# An antibody Fv against an actinomycete N-acetyltransferase

The starting design is an antibody Fv set against the [ribosomal protein bS18]-alanine N-acetyltransferase of Actinomycetes. All structures and binding outcomes here are computed predictions, not assay results.

Target: MSVRLRPMRLADLDTVLELEEQLFAPDTWTRAMYRDELARTDTRNYLVAEEDDRVVGYAGLIAYADEAHVATIGVAAGRQGEGIGALLLDALLTEADRRSPVVLLEVRADNEVAQGLYRRRGFTEAGRRPRYYQPSGTDAVVMRRERR

Starting design: VH: EVQLQESGPSLVKPSQTLSLTCSVTGDSSGIRNWSWIRKFPGNKLEYMGYIYYIGITYYHPSLKSRISITRDTSKNQHYLQLSSVTTEDTATYYCANGGLYYWGEGTLVTVSA VL: DIVLTQSPATLSVTPGDSVSLSCRASQSILDDLHWYQQKSHESPRLLIKYASTLESGIPSRFSGSGSGTDFTLSINSVETEDFGMYFCQQDYELPVTFGGGTKLEIK

Co-folded model of the target and the binder:
Amino acid sequence: MSVRLRPMRLADLDTVLELEEQLFAPDTWTRAMYRDELARTDTRNYLVAEEDDRVVGYAGLIAYADEAHVATIGVAAGRQGEGIGALLLDALLTEADRRSPVVLLEVRADNEVAQGLYRRRGFTEAGRRPRYYQPSGTDAVVMRRERR
Amino acid sequence: EVQLQESGPSLVKPSQTLSLTCSVTGDSSGIRNWSWIRKFPGNKLEYMGYIYYIGITYYHPSLKSRISITRDTSKNQHYLQLSSVTTEDTATYYCANGGLYYWGEGTLVTVSA
Amino acid sequence: DIVLTQSPATLSVTPGDSVSLSCRASQSILDDLHWYQQKSHESPRLLIKYASTLESGIPSRFSGSGSGTDFTLSINSVETEDFGMYFCQQDYELPVTFGGGTKLEIK
């Protein structure tokens, strides 16, 4: 795999926002939100996955002394299933383990592929938000991972 | 399609706390953050702040000492509290998603003695 | 804070006229400028995202142009249902800000 990770920079935001639109429209994070996140270097760690000088994925961690949160992970639709998401997640978890005793994330109950990946990284179910995803009625699963 | 509905008292006395609820129904999957906006008499719109699903907030600097935005994800609701209100806080209050694609109907709150 | 200045404040037109509404930003905001319509007793309705991208379900007589500091919303052949307030909004940086609005009224 020729994909490498590096810190997200302001210059990446045009591409990151294109990926946001592809993956999360119509409720995308805005340039203003990313600019604010990138300015908060004391608690934020944002990464891009790059191949041949093209951004193909991104991820972000918010880490406080008592807990951390996986804020976002996104991979270009044509590049999913190649392990890029796992690469991004592993990098976030390395930083989370340095900063916080626990890391949290939220995932759909019916997303067994993602949950499998998270369990292999030491996440366990910590709670559910019943029927959070409508109209399907699918639960939101809160997952938690202790520092290694 | 997602639907948002504001609720709360329409009349609040000066120095009290304005408390509003945004109830979210319909397909909210993929929506990660929620905003509050108000429209003053004279058609001036002011963005008040947002909360995203893991509980992290942003507040407009002019409101930072008085505003609180919270959530109850089990009820699919978000809350606005604005303390120490004056007549200058009289406005129509809207909730919206973070990208401002979907807006609630708005609720007029009058601050008056 | 980024100030968005809309002009004119009021625009009176006859149905069938074509019009342009202006929004000027106090600094460059790239294309992070969005246009909303608000009719009496209704919530704002998104028309244009990112200066020029027409939102799904919005009539093609609406269009947007511009980048940087100067932006225009155009309505080609105004219909009676188009009257109301029009706002621009930026999300280039926090806080999000809105323009003061242009009232489009039917002559």
């Amino acid at each position: 795999m020729s994909v490498r990770l590096r810190p997200m920079r302001l210059a990446d935001l045009d591409t990151v926002l294109e990926l946001e639109e592809q993956l999360f429209a119509p409720d995308t994070w805005t340039r203003a939100m990313y600019r604010d996140e990138l300015a908060r270097t004391d608690t934020r760690n944002y990464l891009v996955a790059e191949e041949d000088d093209r951004v193909v994925g991104y991820a972000g961690l918010i880490a406080y002394a008592d807990e951390a949160h996986v804020a976002t992970i996104g991979v270009a639709a044509g590049r999913q299933g190649e392990g890029i998401g796992a690469l991004l997640l592993d990098a976030l978890l390395t930083e989370a383990d340095r900063r916080s005793p626990v890391v949290l994330l939220e995932v759909r109950a019916d997303n067994e592929v993602a949950q499998g990946l998270y369990r292999r990284r030491g996440f366990t179910e910590a709670g559910r938000r019943p029927r959070y995803y409508q109209p399907s009625g699918t639960d939101a699963v809160v997952m938690r991972r202790e520092r290694r | 399609e997602v639907q948002l509905q504001e609720s709360g008292p329409s009349l609040v006395k000066p120095s009290q706390t304005l408390s509003l609820t945004c109830s979210v129904t319909g397909d909210s999957s993929g929506i990660r953050n929620w905003s509050w906006i108000r429209k003053f008499p004279g058609n001036k719109l002011e963005y008040m702040g947002y909360i995203y699903y893991i509980g992290i907030t942003y507040y407009h600097p002019s409101l930072k000492s008085r505003i609180s935005i919270t959530r109850d994800t089990s009820k699919n609701q978000h809350y606005l509290q604005l303390s120490s209100v004056t007549t200058e806080d009289t406005a129509t209050y809207y909730c919206a998603n973070g990208g401002l694609y979907y807006w609630g109907e708005g609720t007029l709150v009058t601050v008056s003695a | 804070d980024i100030v968005l200045t809309q002009s004119p404040a009021t625009l009176s037109v006859t149905p069938g006229d074509s019009v342009s509404l202006s929004c000027r930003a106090s600094q460059s905001i790239l294309d992070d400028l969005h246009w909303y319509q608000q009719k009496s007793h209704e919530s704002p309705r998104l028309l244009i995202k990112y200066a020029s991208t027409l939102e799904s379900g919005i009539p093609s007589r609406f269009s947007g142009s511009g980048s940087g500091t100067d932006f225009t919303l155009s309505i080609n052949s105004v219909e009676t249902e188009d009257f109301g307030m029009y706002f621009c909004q930026q999300d280039y940086e926090l806080p999000v800000t809105f323009g003061g609005g242009t009232k489009l009224e039917i002559k």

Numbering is sequential along each chain. The heavy chain covers the target loop around P26 and W29, with heavy R32 pairing with target E20 and CDR-H2 reaching target I62, Y64 and H69. The light chain lies along the target helix bearing R31, A32 and R35. Each design modifies the incumbent, the best so far.

## Heavy R32Q + I56R

Besides its salt bridge, heavy R32 touches target F24 and W29; heavy I56 rests on target Y64. With both substitutions engineered in, the target is predicted to find an essentially unchanged partner, and the incumbent stays. The glutamine hydrogen-bonds to target Y132, while the new arginine pairs with target E37 but approaches the positive R40 and R44. Gains and losses may cancel.

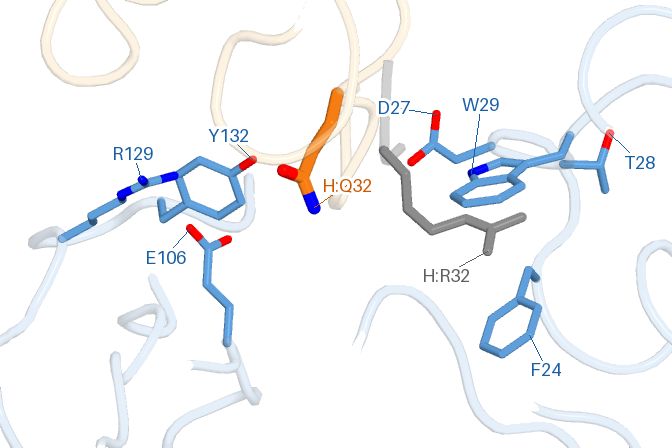
Heavy R32Q, old side chain gray and new orange, with target residues including F24, W29 and Y132 in blue. In every panel, a dashed line is a polar contact in that particular model; the text goes by what most predictions agree on, which may be fewer bonds.

## Heavy Y52L + I54F

In CDR-H2, heavy Y52 touches target W29 and I62, and heavy I54 touches target H69. Once the substitutions are introduced, the Fv becomes a tighter predicted binder and the new incumbent. The leucine keeps target W29, the phenylalanine keeps H69, and heavy I31 gains target P26. The ring may fill its site better, though neither substitution is tested alone.

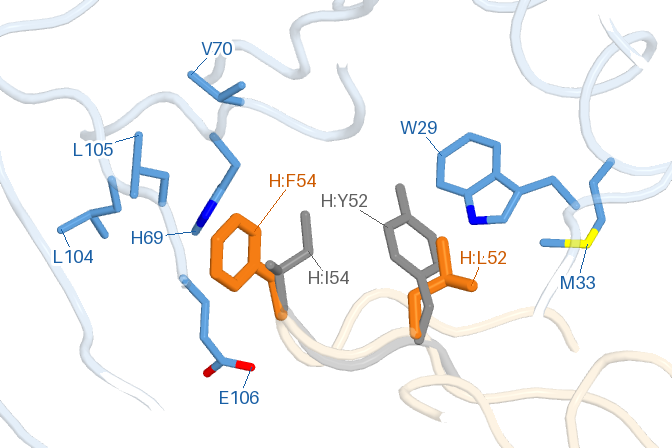
Heavy Y52L + I54F near target W29, M33 and H69.

## Heavy S29T + light L94P

Heavy S29 grazes target R108, Y133 and Q134; light L94 lies against target A32 and D36. In predicted binding, the variant is impaired. The threonine hydrogen-bonds to the target Q134 backbone, but heavy S28 loses its own bond there, and the proline gives up target D36. Either substitution may distort its loop.

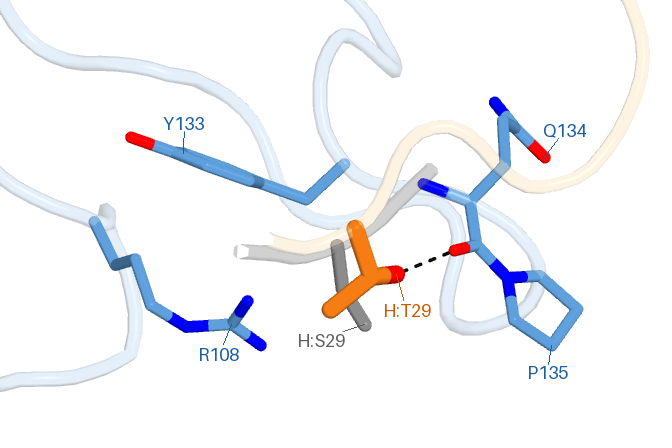
Heavy S29T beside target R108, Y133 and Q134.

## Heavy F54L + light Y92K

Heavy F54 touches target H69. Light Y92, in CDR-L3, lies against target R31 and R35 and hydrogen-bonds to the latter. The computed verdict is a loss. The leucine keeps target H69 and adds A71, whereas the lysine forfeits the bonds to target R35 and puts a positive charge beside it. Repulsion plausibly contributes.

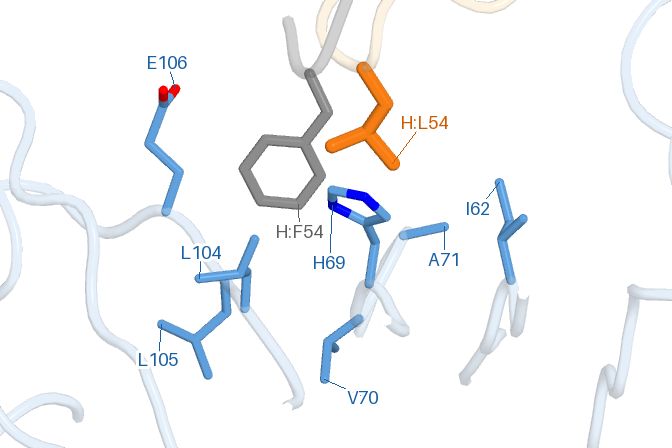
Heavy F54L among target I62, H69 and A71.

## Light D32Y + D91W

Light D32 forms a salt bridge with target R31, while light D91 touches target T30 and bonds to the A32 backbone. If these aromatics are engineered in, the target is expected to find a far looser partner. The tyrosine reaches target D14 and L17 and the tryptophan reaches M33, but light Y92 loses backbone hydrogen bonds to target A32 and R35. The bulky indole may push CDR-L3 out of register.

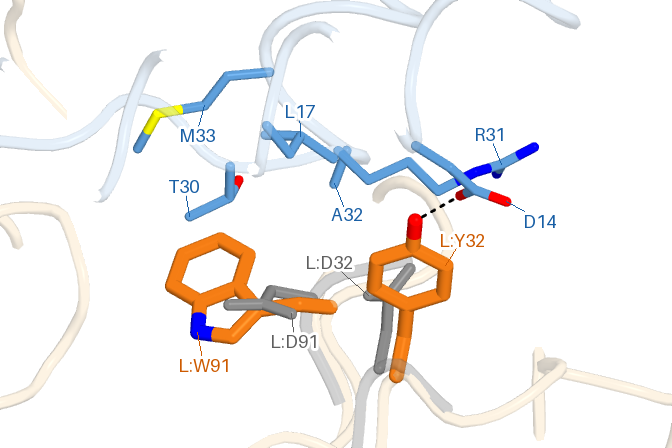
Light D32Y + D91W with target D14, L17, R31 and M33.

## Heavy Y101D + light Y92A

Heavy Y101 rests on target P26, and light Y92 spans target R31 and R35. Once both are replaced, the Fv becomes a weaker binder in the model. Neither new residue makes more than glancing contact. Lost aromatic surface is the likely cost, despite a new salt bridge from heavy R32 to target E106.

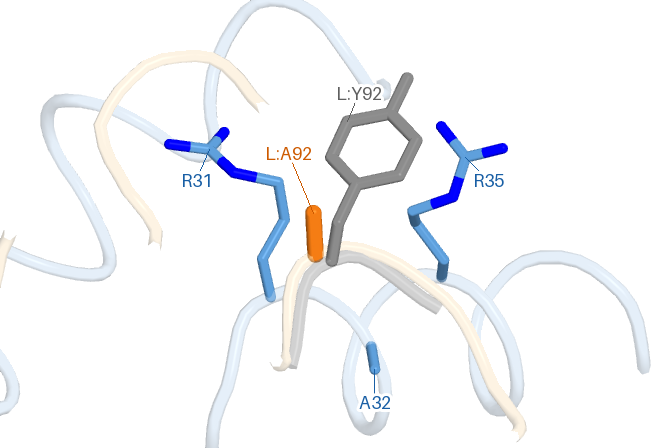
Light Y92A opposite target R31, A32 and R35.

## Heavy F54Y + light Y92M

Heavy F54 meets target H69, and light Y92 both packs against and hydrogen-bonds to target R35. Binding-wise, the variant is predicted to be impaired. The new tyrosine adds target A71. The methionine retains target R31 but holds R35 only through a backbone hydrogen bond, which suggests that the loss lies in the light chain.

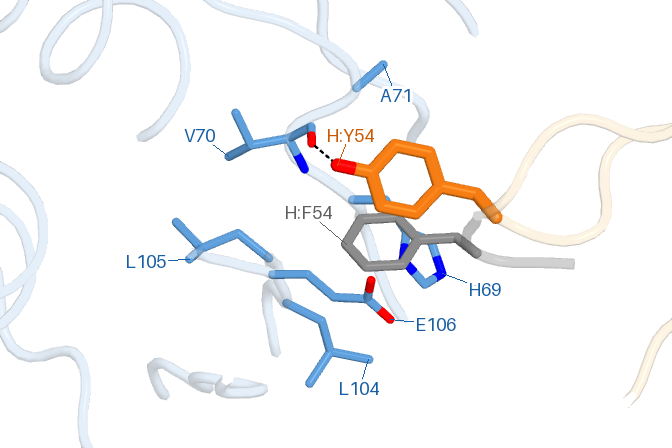
Heavy F54Y near target H69, A71 and E106.

## Heavy L52F + G99N

Heavy L52 touches target W29, while heavy G99, in CDR-H3, only brushes target P26. The computed verdict is a gain, and this design becomes the incumbent. The phenylalanine spans target W29 and E37, and the asparagine hydrogen-bonds to target T28 and the P26 backbone. The Fv shifts, and heavy R32 regains target E20 and F24. Broader packing and a polar anchor on the loop may both help.

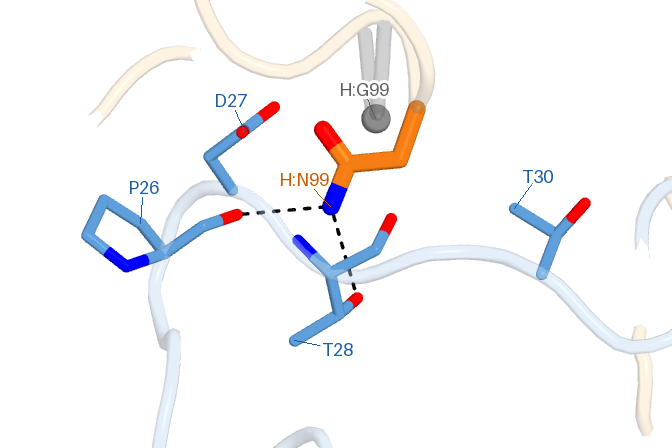
Heavy G99N beside target P26, D27, T28 and T30.

## Heavy N33R + light Y92L

Heavy N33 hydrogen-bonds to target W29 and touches M33; light Y92 covers target R31 and R35. With this pair built in, the target is predicted to find much the same partner, so the incumbent stands. The arginine forms a salt bridge with target E37, perhaps offsetting the leucine, which keeps the backbone bonds but loses the tyrosine's packing.

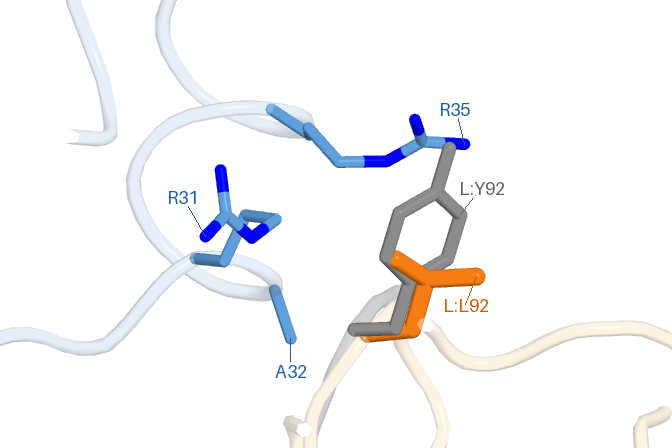
Light Y92L with target R31, A32 and R35.

## Heavy Y102R + light D32Y

Heavy Y102 lies on target P26, and light D32 pairs with target R31. Once these substitutions are introduced, predicted binding is neither clearly tighter nor weaker, and neither is kept. The arginine pairs with target D27 as heavy R32 loses that salt bridge, and the tyrosine again reaches target D14 and L17. Its tolerance here points to light D91W as the likelier cause of the earlier large loss.

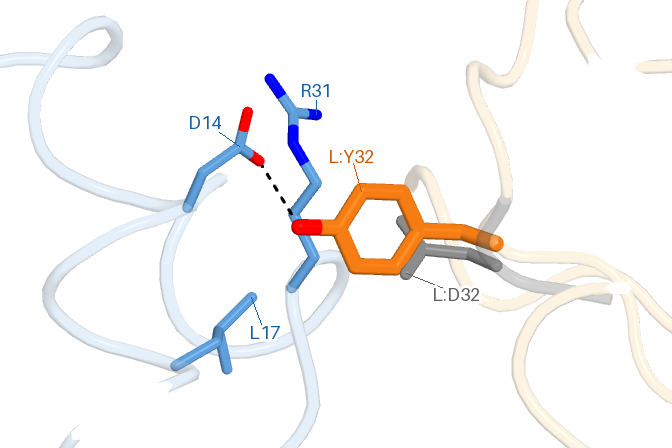
Light D32Y near target D14, L17 and R31.

## Heavy F54D + light K49H

Heavy F54 now nestles among target I62, H69 and A71, and light K49, a framework residue, pairs with target E21. In modelled binding, the variant is impaired. The aspartate retains only target H69, and the histidine scarcely reaches E21. A charge in a largely nonpolar site and a broken salt bridge could each be responsible.

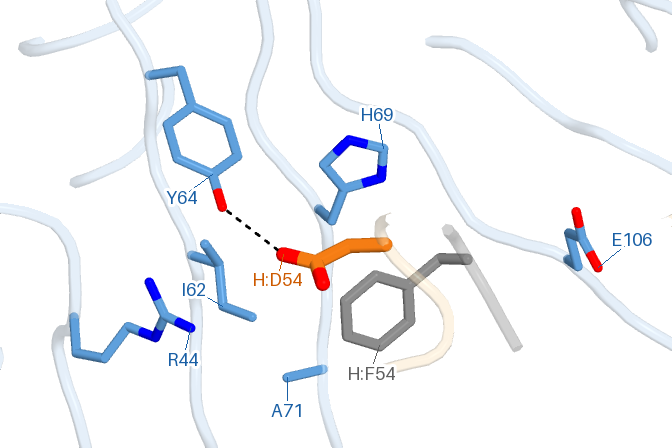
Heavy F54D among target I62, H69 and A71.

## Heavy N33R + light L94F

Heavy N33 contacts target W29 and M33, and light L94 contacts target A32 and D36. The computed verdict is neutral, leaving the incumbent in place. The arginine lies against target W29 and M33, this time without a salt bridge. The phenylalanine gains target M33 while heavy Y50 loses it, so packing appears merely redistributed.

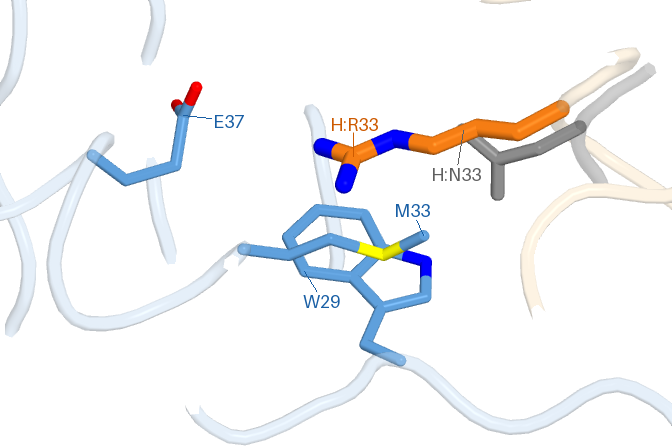
Heavy N33R beside target W29, M33 and E37.

## Heavy Y50L + F54Y

Heavy Y50 touches target M33, and heavy F54 touches target I62, H69 and A71. If both are substituted, the target is expected to find a comparable partner, and the incumbent remains. The leucine keeps target M33, and the tyrosine trades target H69 for W29. The Fv resettles, gaining backbone bonds to target Q134 that may balance heavy R32's loss of target E20 and F24.

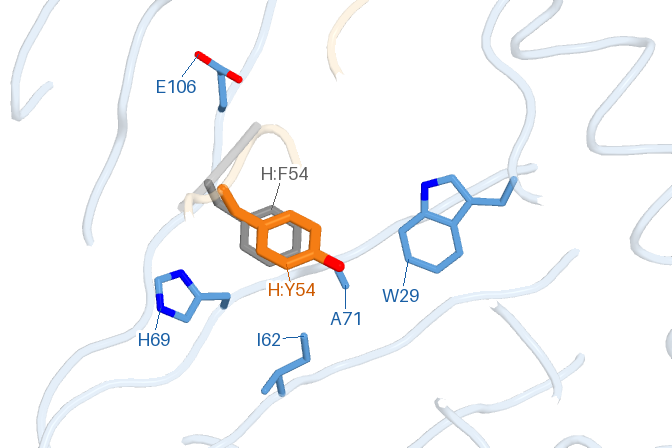
Heavy F54Y with target W29, I62, H69 and A71.

## Heavy N33A + light D91A

Heavy N33 bonds to target W29 and touches M33; light D91 meets target T30 and the A32 backbone. Once the alanines are introduced, the Fv becomes a tighter predicted binder and takes over as incumbent. Heavy A33 makes little contact, light A91 preserves the aspartate's contacts, and heavy S28 gains hydrogen bonds to target Q134. The local contacts do not explain the gain, though burying fewer polar groups may lower the cost of shedding water.

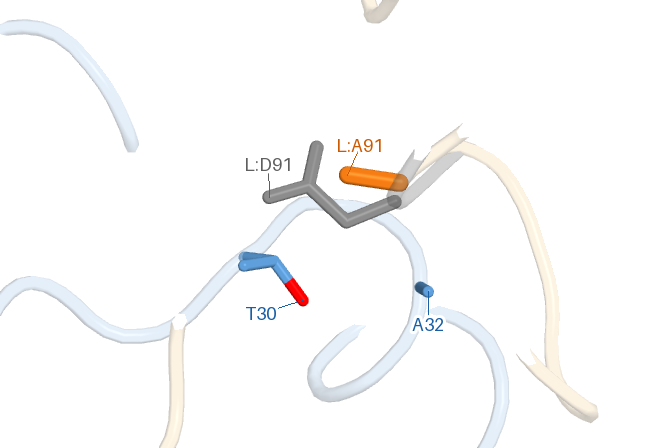
Light D91A next to target T30 and A32.

## Heavy Y102D + light D32G

Heavy Y102 rests on target P26, and light D32 holds its salt bridge to target R31. Binding-wise, the variant is predicted to be about unchanged, and it is not carried forward. Neither new residue touches the target consistently, and heavy Y101 also leaves target P26. These contacts seem to contribute little.

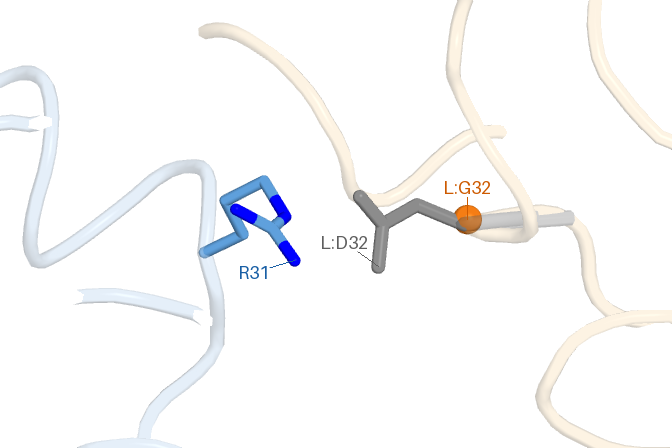
Light D32G opposite target R31.

## Heavy R32E + N99A

Heavy R32 engages target E20, F24, D27, W29 and T72, while heavy N99 hydrogen-bonds to target P26 and T28. The computed verdict is a large loss. The variant cannot be placed reliably on the target, so its contacts are unknown. Glutamate would probably be repelled by target E20 and D27, and alanine cannot supply the amide's hydrogen bonds.

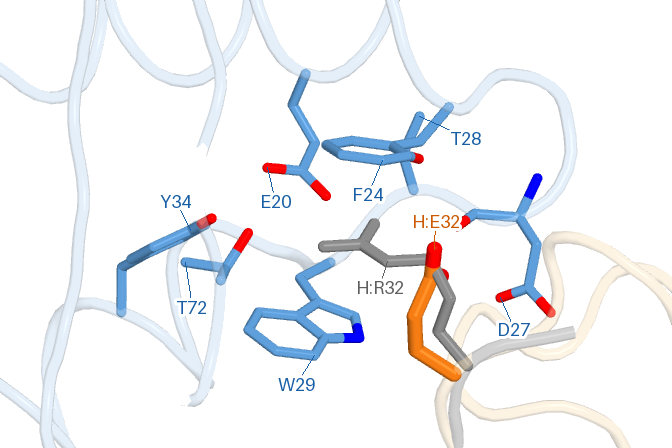
Heavy R32E laid onto the incumbent's pose, near target E20, F24, D27 and W29.

## The final design and what the target wants

The best design carries heavy N33A + Y52F + I54F + G99N and light D91A. It is predicted to bind far better than the start, with a confidently modelled interface.

Final design: VH: EVQLQESGPSLVKPSQTLSLTCSVTGDSSGIRAWSWIRKFPGNKLEYMGYIFYFGITYYHPSLKSRISITRDTSKNQHYLQLSSVTTEDTATYYCANGNLYYWGEGTLVTVSA VL: DIVLTQSPATLSVTPGDSVSLSCRASQSILDDLHWYQQKSHESPRLLIKYASTLESGIPSRFSGSGSGTDFTLSINSVETEDFGMYFCQQAYELPVTFGGGTKLEIK

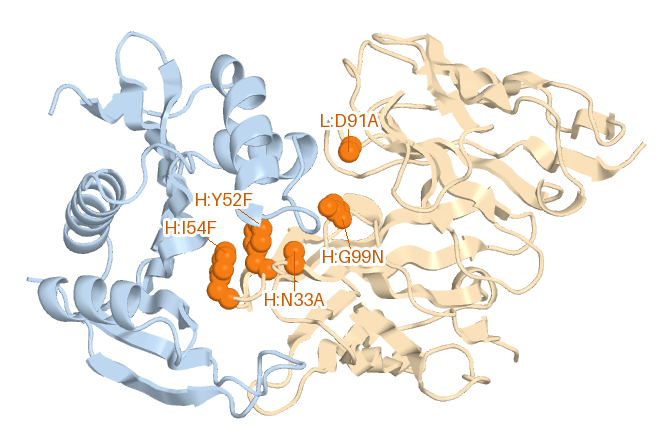
The final complex, target pale blue and binder pale orange, with side chains that differ from the start as orange spheres.

Because substitutions come in pairs, preferences at single positions remain inferences. In the heavy chain, the predictions favor aromatic rings at 52 and 54, against target W29 and the I62, H69 and A71 patch. They favor arginine at heavy 32, near target E20 and D27, and asparagine at heavy 99 to bond with target P26 and T28. Heavy S28 and S29 add backbone bonds to target Q134.

On the helix, they favor tyrosine at light 92, across target R31 and R35, and a sizeable hydrophobic residue at light 94. Alanines suit heavy 33 and light 91 together, while heavy 102 and light 32 tolerate varied side chains.

The predictions argue against acids at heavy 32 or 54, a bulky ring at light 91, lysine or a very small residue at light 92, and possibly proline at light 94. They favor preserving CDR-L3's backbone hydrogen bonds over adding bulk at their expense.